The site on this Paracoccaceae antibiotic biosynthesis monooxygenase posed a mixed chemical problem: greasy helix and loop side chains lay beside a strand and several charged groups. A binder had to cover nonpolar surface without stripping water from polar atoms and leaving them unpaired.

Target sequence: MSTQPATITAEGAGPVLEIVTFRLLDGTDEAAFLTAAAGTEALLRERGSLVRRALVRDADGLWTDVVEWTSIEAAMAAAEAVMSHPDFAPFGAMIDPGTVTMRHAPIRWRMD

Starting nanobody: QVQLQESGGGLVQAGGSLRLSCAASGTSPIFYIDGWYRQAPGKQREWVAGIASFGGTKYADFVKGRFTISRDNAKNTVFLQMNSLKPEDTAVYYCNRESNENGEIDNPWGKGTQVTVSS

In silico complex, binder last:
């Protein structure tokens, strides 16, 4: 097991976790969605503020996109950059907007 | 808080087109959904189309490909392009913004913009 202590960050000053849950529009091909998701990588890495990302789906078809950003300001800048961006548009177009929830929370503890 | 202003309505013959605008001003959250709604006399307001801040769109079934929602982020303006208009599309059209992140759901409805489609 790792001997490194988990990282504890000060509230409001350090990395945040962005948690987005959603469903896809009816009839969306999952392979096409994953291809579109991969197409967002360069845009999201552009400012050097993305730490990690995982895109998961449960058996019920609820997707969760989990992104760690270096700060809440980094998350906000990324959100603005994706608006209208051609590298994000194919990904965003497959998501049912009425099903989306999003939250940001400071990371208080983590282990690798 | 956001302030929304509808415009672009008018009188048009069946089969014609109109483009509605919804200009937003004020503070917006990271995530929001802009929607177009309509209300005909004596009827309940019904949702027409929505566009999320990240660009995802959805339409009511009765639209059947005739309307397109879009956004110009530089102008903070949402559009509804209405083609192949029918008399049953006659209504006052409203826009509104919903935010899921802060739990804020209701902005006041504006005056709307009247769309009248004649036969």
């Amino acid at each position: 097991m790792s001997t490194q202590p988990a990282t504890i960050t000060a509230e409001g000053a350090g990395p945040v976790l962005e948690i987005v849950t959603f469903r896809l529009l009816d009839g969306t091909d999952e392979a096409a969605f994953l291809t579109a998701a991969a197409g967002t990588e360069a845009l999201l890495r552009e400012r050097g503020s993305l730490v990690r990302r995982a895109l998961v789906r449960d058996a019920d078809g609820l997707w969760t996109d989990v992104v760690e950003w270096t700060s809440i300001e980094a998350a906000m800048a990324a959100a603005e950059a994706v608006m209208s961006h051609p590298d994000f548009a194919p990904f965003g177009a497959m998501i049912d907007p009425g099903t989306v929830t999003m939250r940001h929370a400071p990371i208080r503890w983590r282990m690798d | 808080q956001v302030q929304l202003q509808e415009s672009g309505g008018g009188l048009v013959q069946a089969g014609g087109s109109l483009r509605l605008s919804c200009a937003a001003s004020g503070t917006s959250p990271i995530f929001y959904i802009d929607g177009w709604y309509r209300q005909a006399p004596g009827k309940q307001r019904e949702w027409v189309a929505g566009i999320a801040s990240f660009g995802g769109t959805k339409y009511a079934d009765f639209v059947k490909g005739r309307f397109t929602i879009s956004r110009d982020n530089a102008k903070n303006t949402v559009f509804l392009q209405m083609n192949s208009l029918k008399p049953e599309d006659t209504a006052v059209y409203y826009c509104n913004r919903e935010s899921n992140e802060n739990g804020e759901i209701d902005n006041p409805w504006g005056k709307g913009t009247q769309v009248t489609v004649s036969s």

Every structure and binding outcome here came from computation rather than experiment. Numbering runs sequentially along each chain, not by an antibody scheme. Each mutant was made from the template, meaning the best design up to that point.

## Mutant 1: F31->W, F54->L

The binder's F31, in CDR1, rested on target V100 and M102, while its F54, in CDR2, lay against target F88, G92, I95 and V100. With F31->W and F54->L, the nanobody was predicted to bind far less strongly. No reliable pose emerged, so crowding at 31 and lost aromatic surface at 54 both remained possible causes.

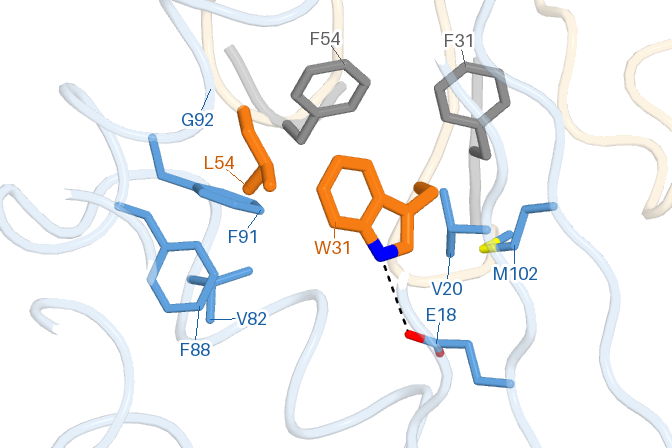
F31->W and F54->L, with old side chains gray, new ones orange, and target residues including F88, G92 and M102 blue. Here and below, any dashes link polar atoms that lie close in one sampled model; the text goes by what most predictions agree on, which may be fewer bonds.

## Mutant 2: I30->L, F54->V

I30->L reshaped a CDR1 side chain touching target M76 and H104, and F54->V removed the ring beside target F88. Predicted binding trailed the template's by a wide margin. The model could not place this mutant convincingly. Valine may have been too small to replace the ring, though I30->L could have contributed.

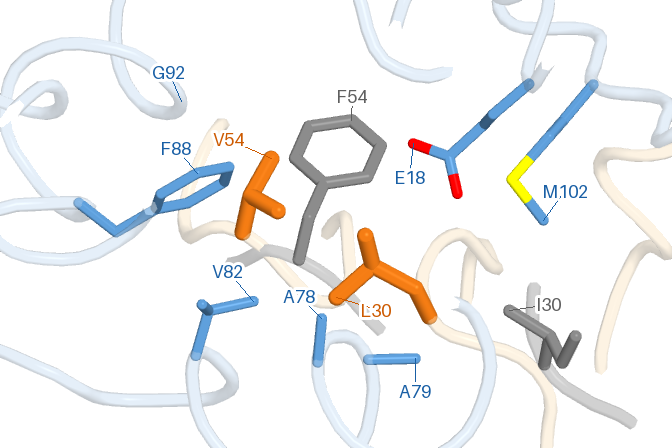
I30->L and F54->V, with target A79, V82, F88, G92 and M102.

## Mutant 3: T57->I

T57->I changed a CDR2 residue that only grazed target L25 and P97. Per the model, binding moved neither up nor down appreciably, and the starting design remained the template. Isoleucine brushed those residues and target I95, and some contacts shifted elsewhere. The position was probably too peripheral for extra hydrophobicity to pay.

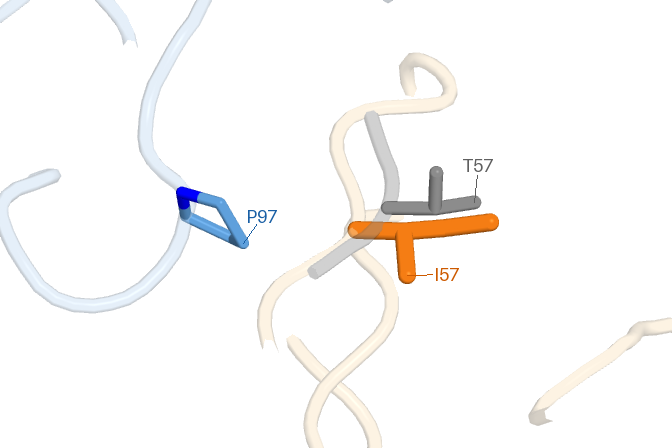
T57->I, with target P97.

## Mutant 4: F31->Y, G56->L

F31->Y added a hydroxyl to the ring on target V100 and M102, and G56->L enlarged a CDR2 glycine skimming target G92, A93 and P97. Once both were introduced, the nanobody became a much weaker predicted binder. It had no trustworthy pose to inspect, but burying a hydroxyl or crowding the glycine's space could each have been costly.

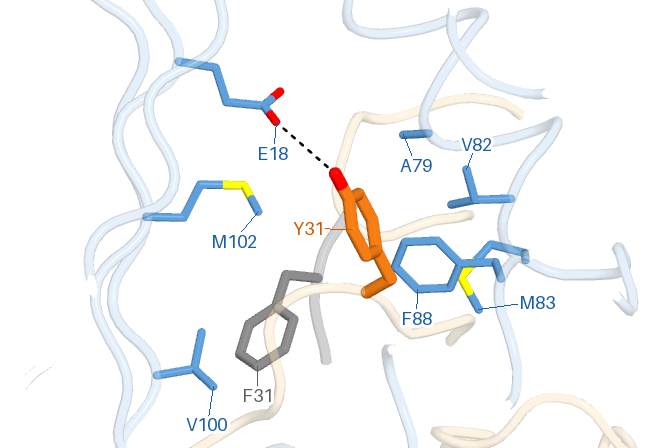
F31->Y, with target A79, M83, V100 and M102.

## Mutant 5: N100->V

The binder's N100, in CDR3, hydrogen-bonded to the backbone of target V100. With N100->V, the nanobody was expected to bind more strongly, and this became the template. The valine packed against target V100 and M102, and its backbone hydrogen-bonded to that of M102. A nonpolar side chain apparently suited this patch, with the main chain supplying the polar pairing.

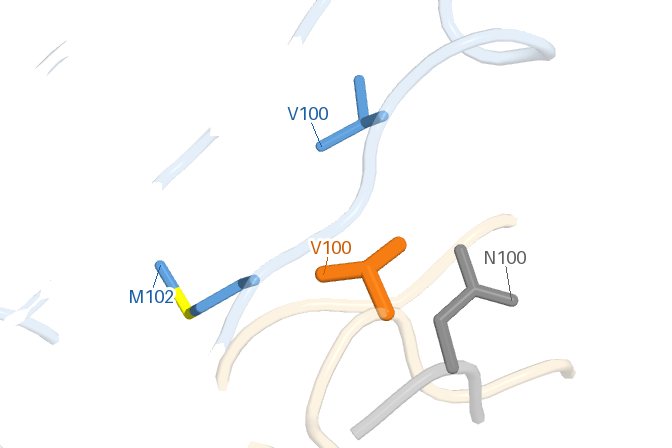
Binder N100->V, with target V100 and M102.

## Mutant 6: G50->P, F54->D

G50->P altered a CDR2 residue with no lasting target contact, and F54->D replaced the ring on target G92, I95 and V100. Computed binding fell far behind the template's. No dependable complex was found. A carboxylate would be expensive to bury in that nonpolar spot, and proline may also have distorted the binder's backbone.

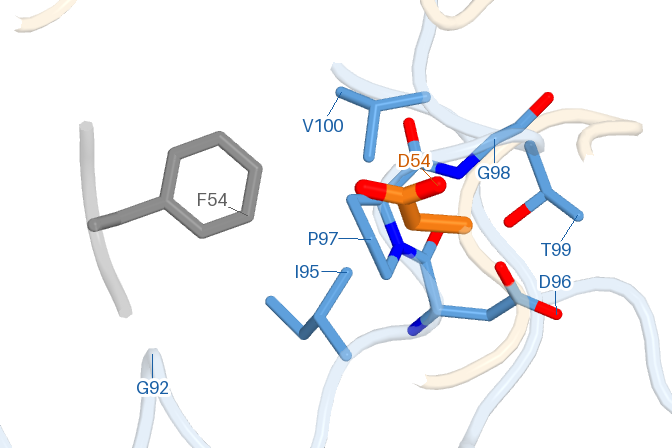
F54->D laid onto the template's pose, with target G92, I95, P97 and V100.

## Mutant 7: F54->W, N102->E

F54->W enlarged that same ring, while N102->E changed a CDR3 residue paired backbone to backbone with target M102. Modelled binding moved sharply upward, and both mutations were carried forward. W54 contacted target F88, G92, P97 and V100 and hydrogen-bonded to the G92 backbone, while binder E102 kept the main-chain pairing. Indole offers a broad face and an NH donor, which plausibly helped, but neither mutation was tested alone.

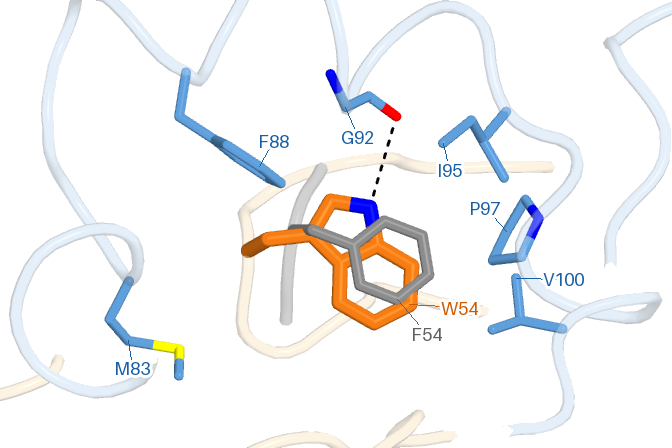
F54->W, with target F88, G92, P97 and V100.

## Mutant 8: V100->F, E101->Y

In CDR3, binder V100 sat on target V100 and M102, and binder E101 touched target M102 and R103 while hydrogen-bonding to H104. Once V100->F and E101->Y were introduced, the nanobody became a tighter predicted binder and the new template. F100 kept valine's contacts. Y101 preserved the hydrogen bonds and added packing against target M76 and H104. Together, the rings probably covered more surface without sacrificing polar partners.

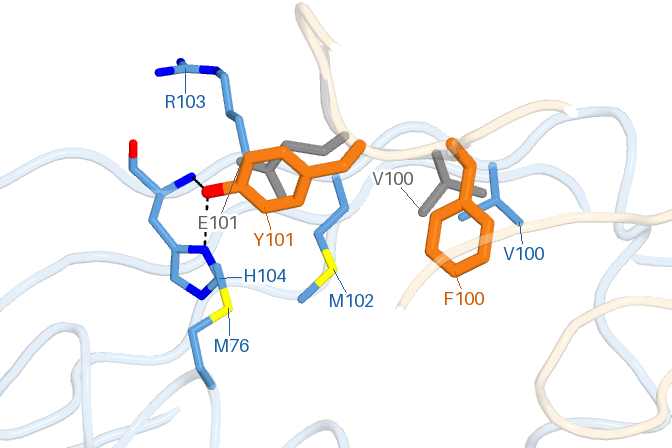
Binder V100->F and E101->Y, with target M76, V100, M102, R103 and H104.

## Mutant 9: E98->R

E98->R reversed the charge of a CDR3 residue that had no persistent contact with the target. So changed, the nanobody was predicted to bind less strongly. Arginine gained a hydrogen bond to the backbone of target G98, so the contacts did not explain the decline.

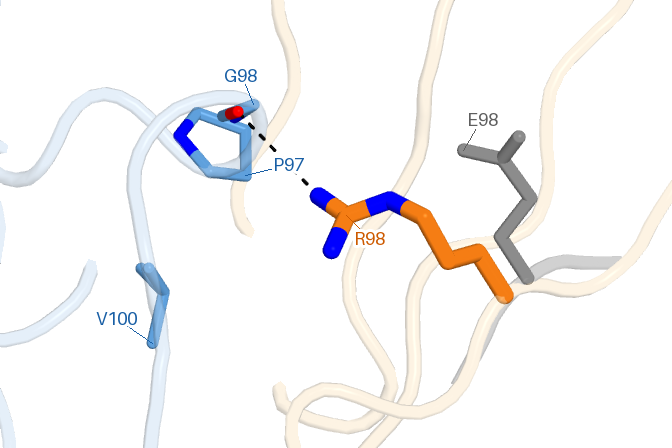
E98->R, with target P97, G98 and V100.

## Mutant 10: F31->Y, I33->M

In CDR1, F31->Y changed a ring now nestled among target M76, A79, M83 and M102, and I33->M changed a contact with target P97. This mutant trailed the template in computed binding. Y31 lost target M76, and although M33 added target G98, binder W54 lost target I95 and P97. Either mutation may have nudged the neighboring loops out of place.

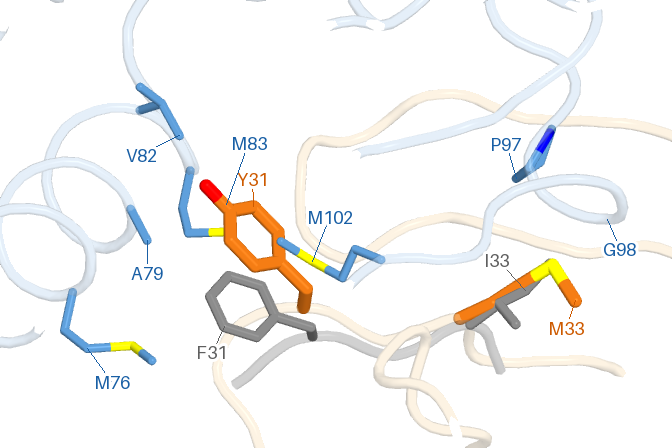
F31->Y and I33->M, with target M76, A79, M83, P97, G98 and M102.

## Mutant 11: P29->G, G50->F

P29->G in CDR1 and G50->F in CDR2 replaced residues that did not consistently reach the target. Per the model, binding moved downward. G29 stayed out of contact and F50 reached target P97 and G98, but binder F31 lost target M76, and W54 lost target M83 and I95. The added ring may have displaced better packing, or glycine may have loosened CDR1.

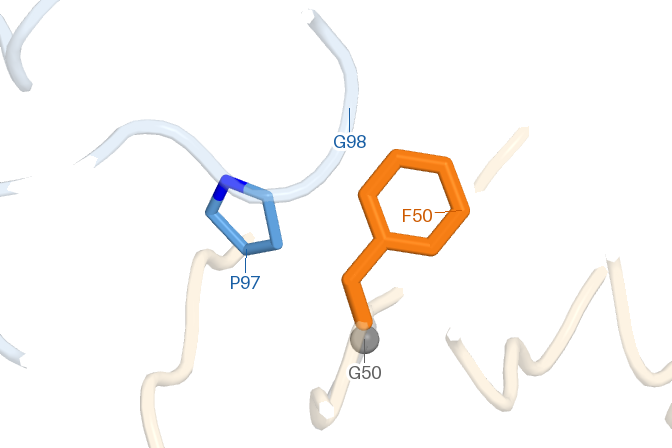
G50->F, with target P97 and G98.

## Mutant 12: F100->N, Y101->E

F100->N and Y101->E restored the starting residues where two rings covered target M76, V100 and M102 through H104. With both in place, the nanobody became a far weaker binder in the model. The hydrogen bonds survived and N100 even added one, but E101 lacked tyrosine's packing on target M76 and H104. This suggested that aromatic coverage mattered more here than an extra hydrogen bond.

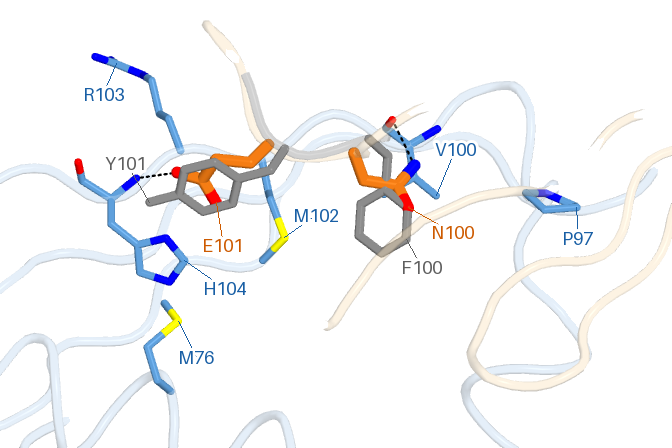
F100->N and Y101->E, with target M76, V100, M102, R103 and H104.

## Mutant 13: A52->G, T57->I

In CDR2, binder A52 lightly touched target P97, and T57 skimmed target L25 and P97. Given A52->G and T57->I, the nanobody was expected to bind about as strongly, and neither was kept. The same glancing contacts remained, consistent with these side chains contributing little.

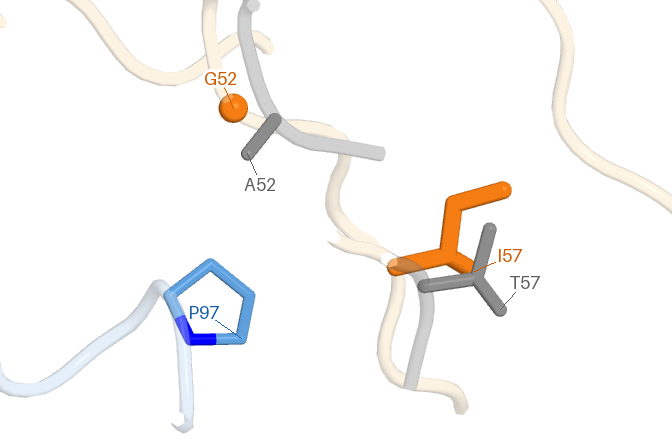
A52->G and T57->I, with target P97.

## Mutant 14: T57->I, E102->L

T57->I, at the fringe near target L25 and P97, was combined with E102->L. In the template, binder E102 paired with the backbone of target M102 and formed a salt bridge with R103. Predicted binding lagged far behind the template's. L102 lost both interactions and lay against target I72 and H104 instead. Since T57->I had been roughly neutral earlier, losing glutamate was the likelier cause.

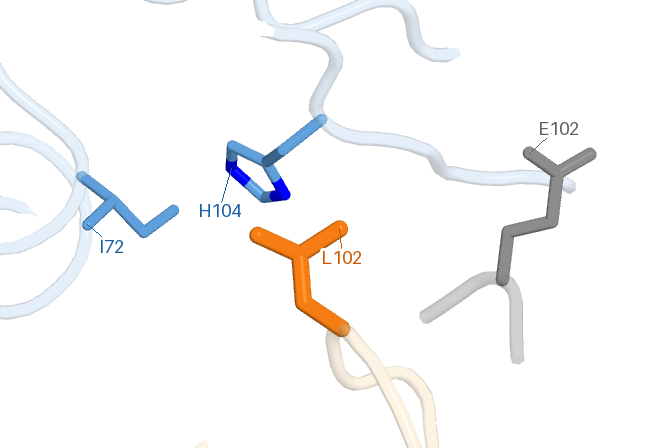
E102->L, with the old binder laid onto the new pose beside target I72 and H104.

## Mutant 15: K58->W, F100->A

K58->W replaced a CDR2 lysine that lay along target L25 and P97 and salt-bridged to D96. F100->A removed the ring on target V100 and M102. Modelled binding moved steeply downward. W58 touched only target P97, while A100 kept its backbone hydrogen bond but no packing. Both losses probably mattered, though their shares could not be separated.

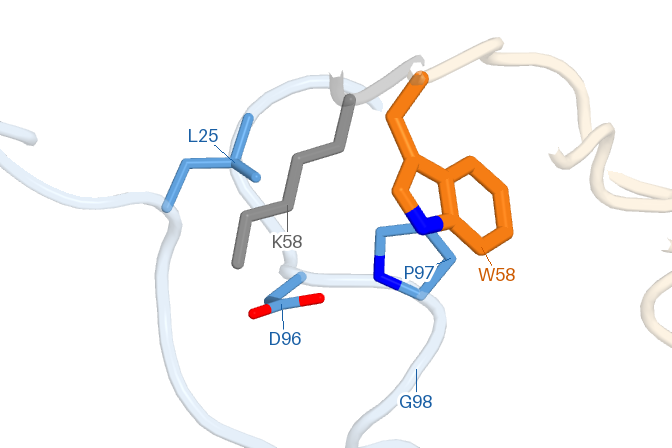
K58->W, with target L25, D96, P97 and G98.

## Mutant 16: A52->I, Y101->Q

A52->I enlarged a residue grazing target P97, and Y101->Q removed the ring spanning target M76, M102, R103 and H104. Once these were introduced, the nanobody became a much weaker predicted binder. I52 gained packing on target P97 and V100, but Q101 retained only a hydrogen bond to target H104. Losing the ring seemed the simplest explanation, although bulk at 52 may also have interfered, since binder W54 lost target P97.

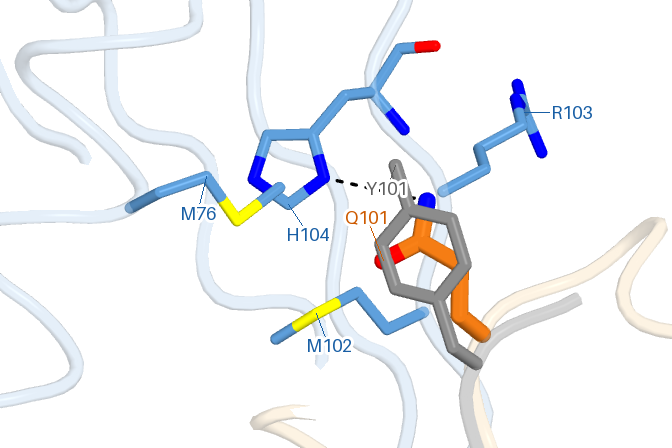
Y101->Q, with target M76, M102, R103 and H104.

## What the predictions favored

The best design was mutant 8, which carried F54->W, N100->F, E101->Y and N102->E relative to the start. Its interface was modelled confidently, and its predicted binding was far stronger than the starting nanobody's.

Final sequence: QVQLQESGGGLVQAGGSLRLSCAASGTSPIFYIDGWYRQAPGKQREWVAGIASWGGTKYADFVKGRFTISRDNAKNTVFLQMNSLKPEDTAVYYCNRESFYEGEIDNPWGKGTQVTVSS

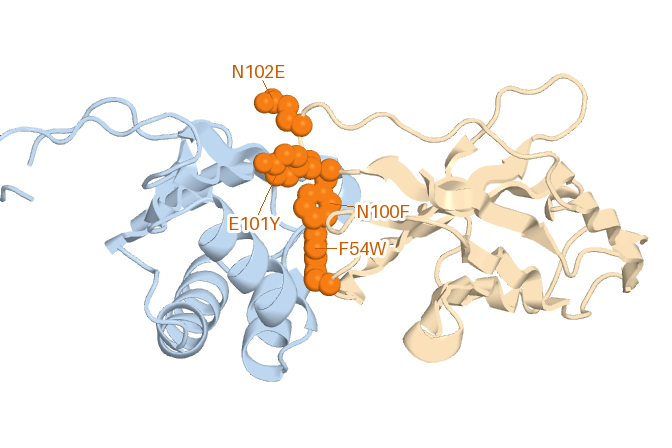
The whole final complex, with the target pale blue, the binder pale orange and side chains changed from the start as orange spheres.

The predictions favored aromatic coverage of the target's nonpolar surface. The best design had tryptophan at binder position 54, lying among target M83, F88, I95, P97 and V100 and hydrogen-bonding to the G92 backbone. Phenylalanine at 31 covered target A79 and the nearby methionines. Along the target strand, the model preferred a hydrophobe at binder 100 and tyrosine at 101, with positions 100 and 102 pairing with the backbone of target M102. Complementary charges completed the interface: binder K58 with target D96, and binder E102 with target R103.

The predictions disfavored mutants that shrank position 54, stripped the CDR3 rings or traded either salt bridge for a hydrophobe, as well as those with tyrosine or tryptophan at 31. Most of that evidence came from paired mutations, so individual blame remained an inference. Extra hydrophobicity at 57 bought no clear gain, and new contacts at 33, 50 or 52 did not rescue mutants in which the central aromatic packing had slipped.